Shaping a minibinder against a bacterial GNAT acetyltransferase domain

An aspartate, set in a short break between stretches of strand, places a negative charge amid the valines and isoleucines of this binding site. The target is a bacterial acetyltransferase (GNAT) domain-containing protein, and the binder is a 64-residue minibinder that meets it mainly through strands and loops. All structures and effects described here are a model's predictions, plausible but not measured.

Target sequence: MGLNGTIYSVVITYESLAIGMGRLIGDGGCFFQVVDIAVHPEHQGRGLGRAIMEAIMTYVSQELPPSAYVSLIADVPANKLYEKFGFVETAPRSLGMAYRVVR

Starting binder: SPPKILENALYERKGEINYLYFKVDGKAYRLAFERNPETPPEAEILSQEEISFEEYEEAKKRFQ

Modelled complex:
């Protein structure tokens, strides 16, 4: 059992049903990642993705140290949403890279 | 009533399933979700189940 890496999480509910969610994970100091963003299909197109990101980025601006690095991997076209919150592609200076653990 | 924003839901992975636990409107719930393996920030909500407050408190102890 490892340490839980969740720094901040949000759930949006409508009539007790979760219709949106998001998480911020990290080491508590330097490196953080936005993960697990979801909006219920029946509630898409209503600004919930923006509301999730507003909550997360409010926490980031208020609670994280000034040198913190916050990243994410964006599906297209969700990148357009994240750009509104100041996220930028790091290409061509650097690339995101991924490795999936296989057992 | 309007949507509610709940902070600090409890995250737990049990086997292959990811969960968030939260309380709203006087009841406790467990939300199951899966990650998109190709786009990690993105996830899909699978289901939501009402749970007892005892089950919620047990999850809180495991969360620390």
């Amino acid at each position: 059992m490892g340490l839980n890496g969740t720094i901040y999480s949000v759930v949006i509910t409508y009539e007790s049903l979760a219709i949106g969610m998001g998480r911020l994970i990290g080491d508590g100091g330097c490196f953080f990642q936005v993960v697990d963003i979801a909006v219920h299909p029946e509630h898409q197109g209503r600004g919930l993705g923006r509301a999730i990101m507003e909550a997360i980025m409010t926490y980031v601006s208020q609670e994280l140290p000034p040198s913190a690095y916050v990243s994410l991997i964006a599906d297209v076209p969700a990148n357009k949403l994240y750009e509104k919150f100041g996220f930028v592609e790091t290409a061509p200076r650097s690339l995101g890279m991924a490795y999936r653990v296989v057992r | 009533s309007p949507p509610k924003i709940l902070e600090n839901a409890l995250y737990e992975r049990k086997g292959e399933i990811n969960y968030l636990y939260f309380k709203v409107d006087g009841k406790a719930y467990r939300l199951a979700f899966e990650r998109n393996p190709e786009t990690p920030p993105e996830a899909e909500i699978l289901s939501q189940e009402e749970i007892s407050f005892e089950e919620y408190e047990e999850a809180k102890k495991r969360f620390q």

Each step edits the best design so far and is compared with it. Edits carry forward only where stated.

Step 1 combines p.Glu7Leu and p.Phe63Leu. Glu7, in the binder's first strand, rests against target Tyr8 and hydrogen-bonds to it, while Phe63, in the binder's helix, touches target Asn4. Predicted binding is reduced. Leu7 keeps the packing without the hydrogen bond, and Leu63 hardly reaches Asn4. Either loss could be responsible.

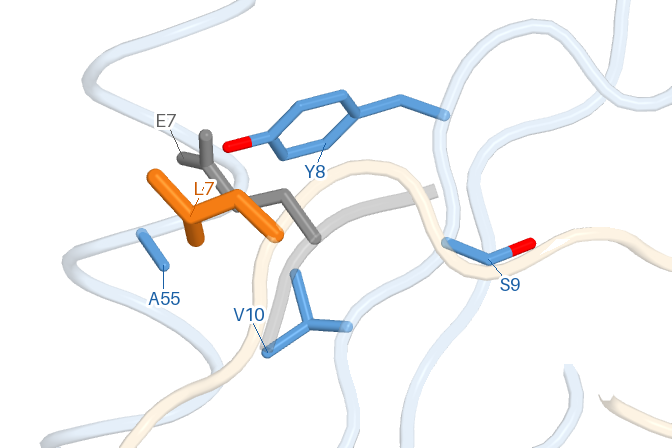
p.Glu7Leu beside target Tyr8, Ser9 and Val10, with the old side chain gray, the new one orange and target residues blue. In every panel, a dashed line is a polar contact in that particular model; the text counts only contacts that most of the models share.

Step 2 pairs p.Asp25Gln with p.Phe33Val. The loop residue Asp25 hydrogen-bonds to target Ser16, and Phe33, in the fourth strand, covers target Met21 and Asp36. The modelled interaction gets weaker. Gln25 keeps its bond and adds contact with target Glu15, but Val33 no longer reaches Asp36, so losing the ring may be the cost.

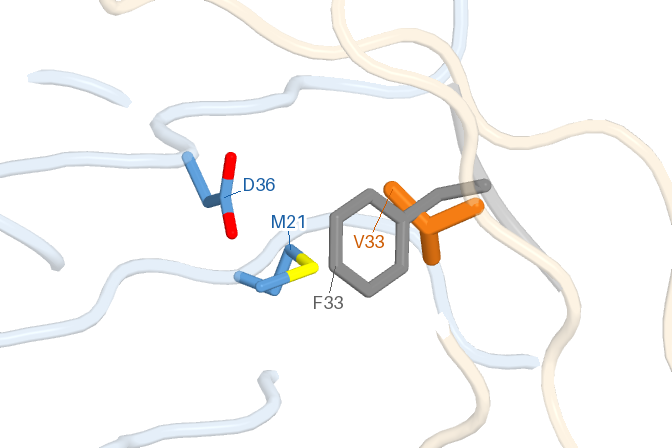
p.Phe33Val with target Met21 and Asp36.

Step 3 is p.Gln48Tyr, in the fifth strand. Gln48 hydrogen-bonds to the backbone of target Ser16 and Ala18 and lies against Leu17 between them. The variant is a far poorer predicted binder. Tyrosine touches the same stretch but loses the bond to Ala18. An amide can both donate and accept hydrogen bonds, and probably fits this exposed backbone better than a bulky ring.

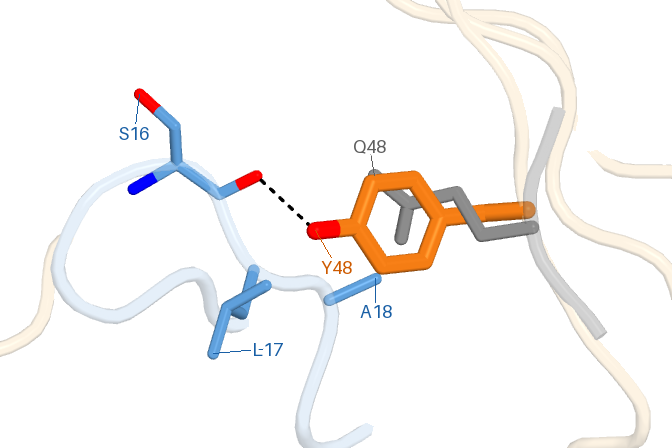
p.Gln48Tyr with target Ser16, Leu17 and Ala18.

Step 4, p.Phe33Tyr, adds a hydroxyl to the ring covering target Met21 and Asp36. Predicted binding is essentially unchanged. Tyr33 preserves the packing and hydrogen-bonds to target Arg23 and Asp36. These bonds may only repay the cost of taking polar groups out of water.

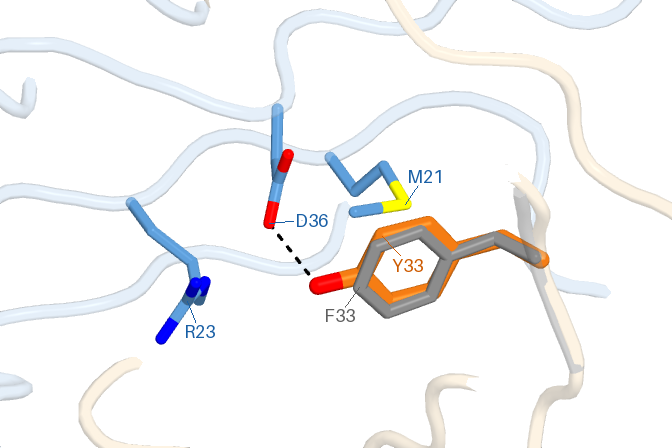
p.Phe33Tyr with target Met21, Arg23 and Asp36.

Step 5 brings p.Glu7Ala and p.Arg35Gln. Glu7 bonds to target Tyr8, while Arg35, in the fourth strand, forms a salt bridge with target Asp36 near the like charge of target Arg23. The pair is predicted to diminish binding. Ala7 touches Tyr8 without bonding, and Gln35 offers Asp36 only a neutral hydrogen bond. Relief from repulsion apparently does not cover these losses.

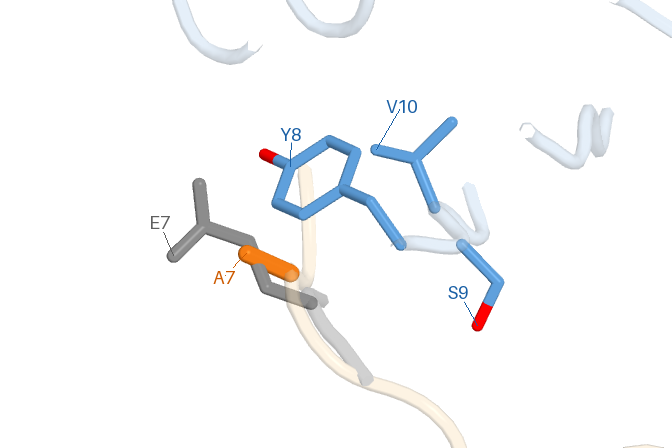
p.Glu7Ala with target Tyr8, Ser9 and Val10.

Step 6 makes p.Ala9Gln and p.Leu20Trp. Ala9, in a loop, bonds through its backbone to target Ser9, and Leu20, in the third strand, touches target Met21. The result is a poorer predicted binder. Gln9 adds bonds to target Ser9 and Val10, and Trp20 spreads over target Ser9, Val11, Met21 and Arg23. However, binder Leu6 and Phe22 lose contact with Val11, suggesting that the added bulk displaces existing packing.

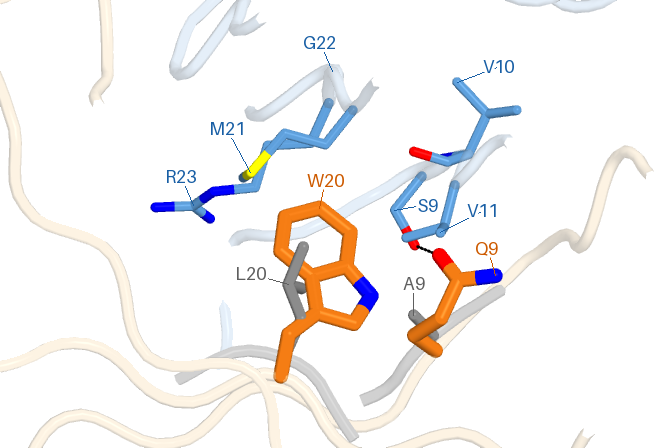
p.Leu20Trp and p.Ala9Gln with target Ser9, Val10, Val11, Met21 and Arg23.

Step 7 joins p.Lys4Ile to p.Ala9Leu. Both old residues bond through their backbones, Lys4 in the first strand to target Thr13 and Ala9 to target Ser9. The edits are predicted to be tolerated, without gain. Those bonds survive, as backbone bonds often do. Leu9 gains packing on target Ser9 through Val11, perhaps offset as binder Leu6 and Phe22 leave Val11.

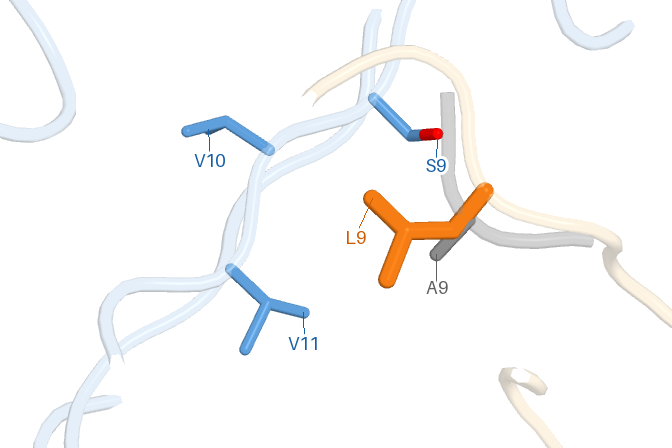
p.Ala9Leu with target Ser9, Val10 and Val11.

Step 8, p.Gln48Arg, replaces the amide that bridges the backbone of target Ser16 and Ala18. The modelled interaction gets much weaker. Arginine bonds to Ala18 and reaches target His40, but gives up target Ser16 and Leu17. Both replacements break one end of the bridge, which suggests that the whole arrangement matters.

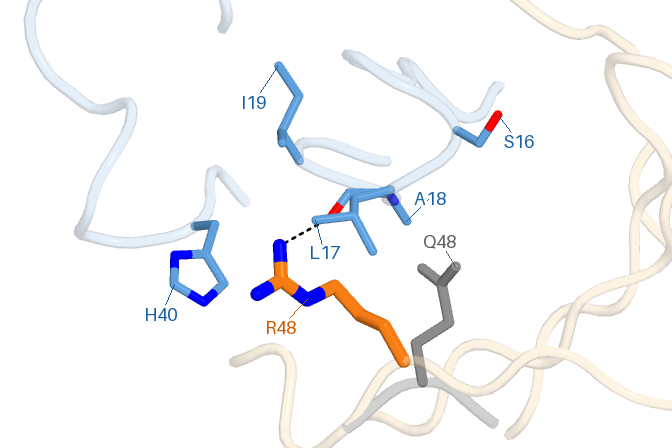
p.Gln48Arg with target Ser16, Leu17, Ala18 and His40.

Step 9 is p.Phe63Tyr, where the binder's helix touches target Asn4. Predicted binding stays about the same. Tyrosine makes the same contact, and its hydroxyl seems to find no partner on the target.

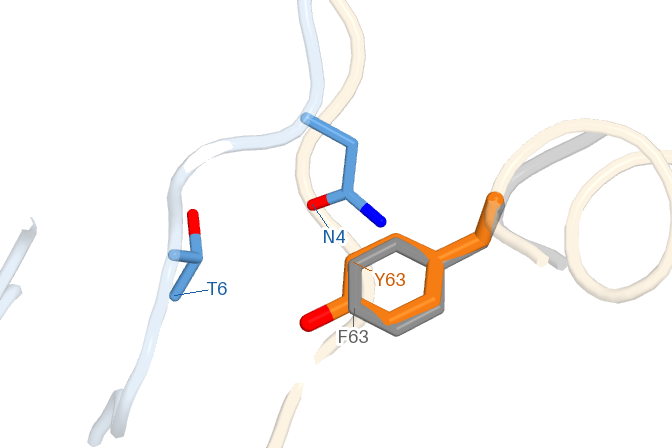
p.Phe63Tyr with target Asn4 and Thr6.

Step 10 is p.Pro41Thr, in the loop before the fifth strand. Pro41 has backbone bonds with target Asp36 and Ile37 and leans on target Leu72 and Ile73. The edit is predicted to boost binding and is carried forward. Thr41 retains the backbone pairing, bonds to the backbone of target Val34 and Ile73, and sits against target Leu72 and Tyr82. Its hydroxyl likely satisfies backbone groups that proline's ring cannot, while its methyl group suits the nonpolar surroundings.

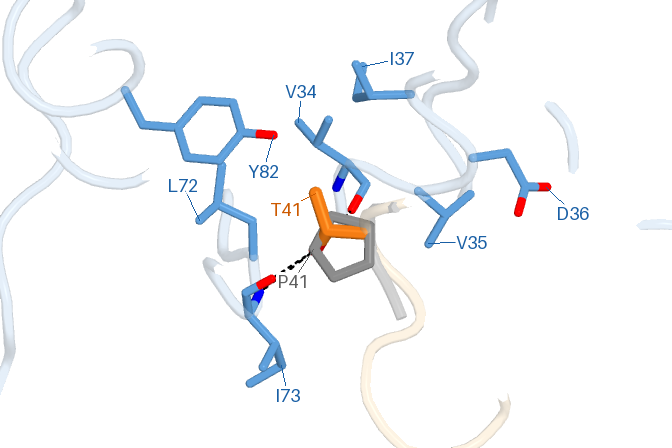
p.Pro41Thr with target Val34, Asp36, Ile37, Leu72, Ile73 and Tyr82.

Step 11 combines p.Ile45Met and p.Phe63Leu. Ile45, in the fifth strand, now touches target Met21, Ala38 and His40, and Phe63 meets target Asn4. Predicted binding is improved, and both edits stay. Met45 extends the contact to target Ala18, Ile19 and Gly20, whereas Leu63 only grazes Asn4. The longer, flexible methionine is the likelier contributor, although its effect is not isolated.

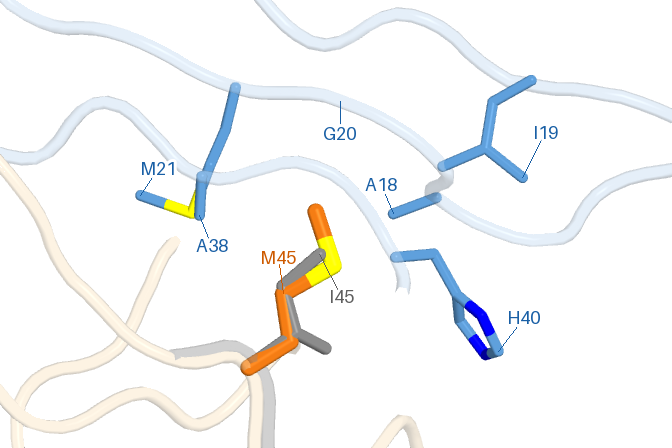
p.Ile45Met with target Ala18 through Met21, Ala38 and His40.

Step 12, p.Glu7Phe, changes only the glutamate bonded to target Tyr8. This is predicted to be damaging. Phe7 lies against target Tyr8 and Val10 but makes no hydrogen bond. Leucine and alanine lack that bond too, so packing seems a poor substitute for it.

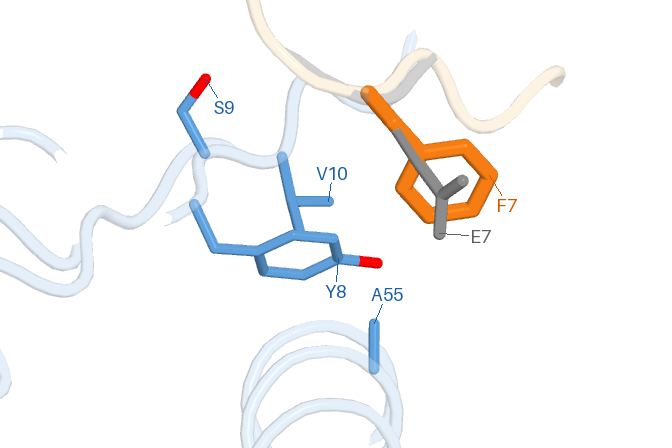
p.Glu7Phe with target Tyr8, Ser9 and Val10.

Step 13 pairs p.Leu6His with p.Phe22Lys. Leu6, in the first strand, touches target Val11 and pairs with its backbone, while Phe22, in the third, covers target Val11, Thr13 and Ala18. Predicted binding is sharply reduced. His6 keeps the backbone bond and also bonds to Thr13, Lys22 touches only Val11, and binder Asp25 and Tyr29 lose target Ser16. Polar and charged groups probably sit badly on this largely nonpolar patch.

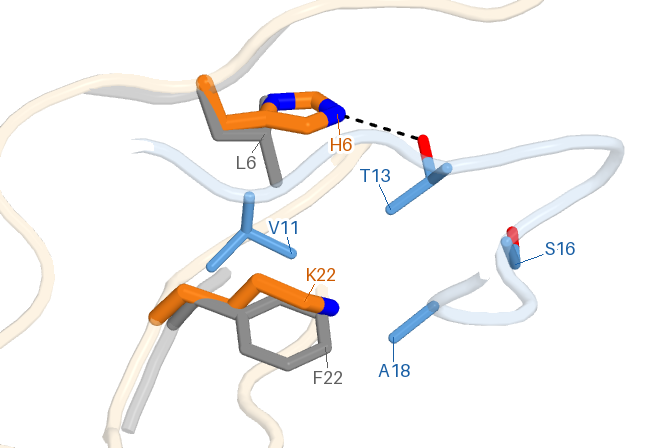
p.Leu6His and p.Phe22Lys with target Val11, Thr13, Ser16 and Ala18.

Step 14 makes the loop edits p.Glu38Tyr and p.Glu42Ser. Glu38 forms a salt bridge with target Arg100, and Glu42 bonds to target Tyr82 while lying against the negative target Asp75. The modelled interaction gets stronger, and both edits are kept. Ser42 hydrogen-bonds to Asp75, while Tyr38 merely brushes target Ile73 and Arg100. Turning a repulsion into a bond plausibly outweighs the lost salt bridge, though the edits are only tested together.

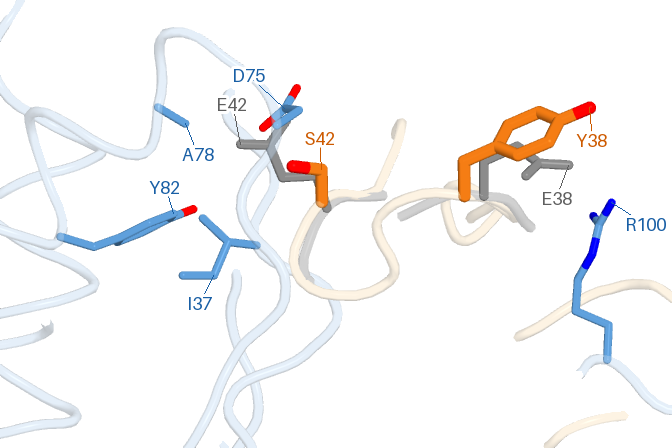
p.Glu42Ser and p.Glu38Tyr with target Asp75, Tyr82 and Arg100.

Step 15 brings p.Phe22Asn and p.Thr39Val. Phe22 covers target Val11, Thr13 and Ala18, and the loop residue Thr39 lies along target Ile73 through Asp75. This is a much poorer predicted binder. Val39 keeps those contacts, but Asn22 scarcely reaches the target. As in step 13, loss of the ring is the likely, though not isolated, cause.

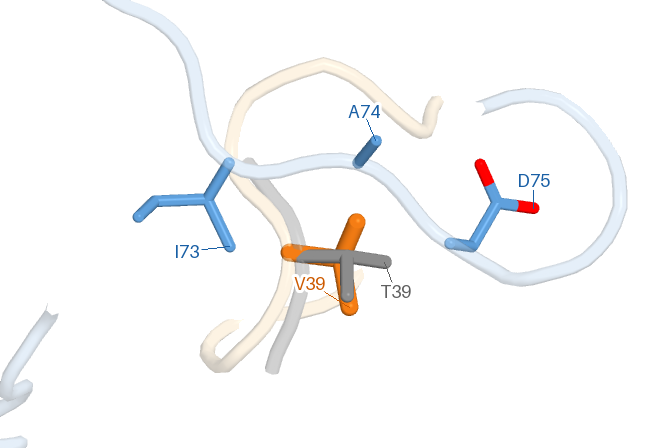
p.Thr39Val with target Ile73, Ala74 and Asp75.

Step 16 joins p.Val24Leu to p.Phe33Tyr. Val24, in the third strand, touches target Ser16, and Phe33 covers target Met21 and Asp36. The modelled interaction holds roughly steady. Leu24 reaches target Thr13 and Tyr33 bonds to Asp36, but binder Leu6 and Phe22 lose some packing, which may cancel any benefit.

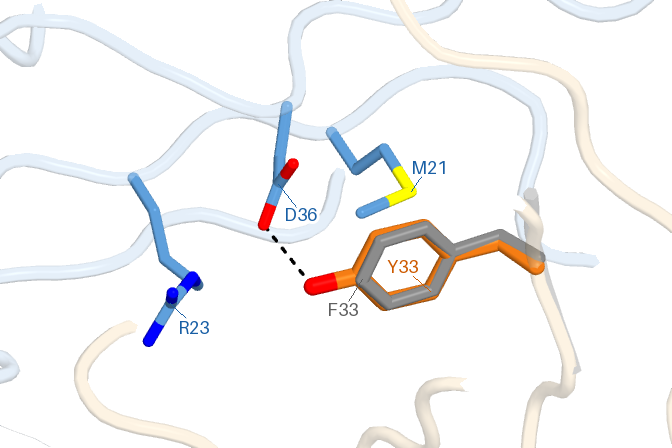
p.Phe33Tyr with target Met21, Arg23 and Asp36.

Step 17 makes the loop edits p.Pro37Lys and p.Pro40Gly. Pro37 grazes target Arg100, while Pro40 touches target Ile73 and has a backbone bond with target Asp36. Predicted binding is about unchanged. The Lys37 backbone bonds to Arg100, and Gly40 keeps its bond but loses Ile73. New loop bonds to target Asp75 may balance the loosening of binder Thr41 from target Val34.

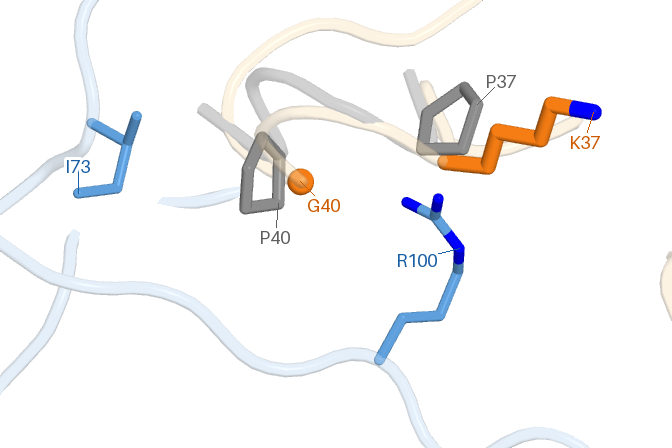
p.Pro40Gly and p.Pro37Lys with target Ile73 and Arg100.

The best design overall comes from step 14 and carries p.Glu38Tyr, p.Pro41Thr, p.Glu42Ser, p.Ile45Met and p.Phe63Leu. It is a far better predicted binder than the start, and its interface is modelled with confidence.

Final binder: SPPKILENALYERKGEINYLYFKVDGKAYRLAFERNPYTPTSAEMLSQEEISFEEYEEAKKRLQ

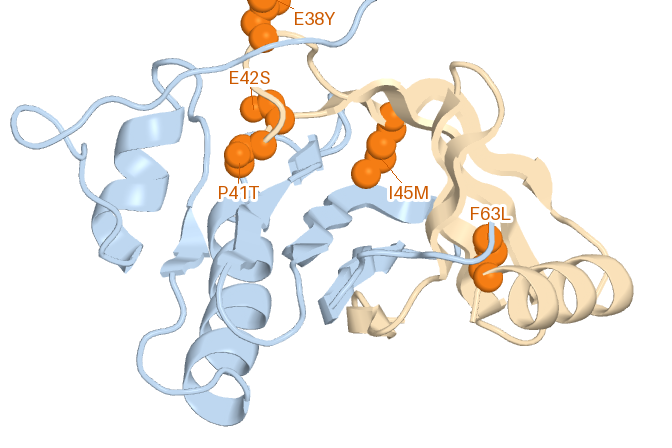
The final complex, with the target pale blue, the binder pale orange and side chains that differ from the start as orange spheres.

The predictions favor a binder that pairs its backbone with target Ser9, Val11 and Thr13 on one side and target Asp36 and Ile37 on the other. Between them, the target's nonpolar face appears to want leucine at binder position 6, aromatic rings at 22 and 33, and a long, flexible hydrophobic side chain at 45. The favored polar residues have specific partners: binder Gln48 and Thr41 bond to the target's backbone, Glu7 to target Tyr8, and probably Arg35 to target Asp36 and a small, neutral Ser42 to target Asp75. Binder position 63 seems permissive. The predictions argue against polar replacements for binder Phe22, larger residues at 48, nonpolar ones at 7, added bulk at 9 and 20 together, and a negative charge beside target Asp75.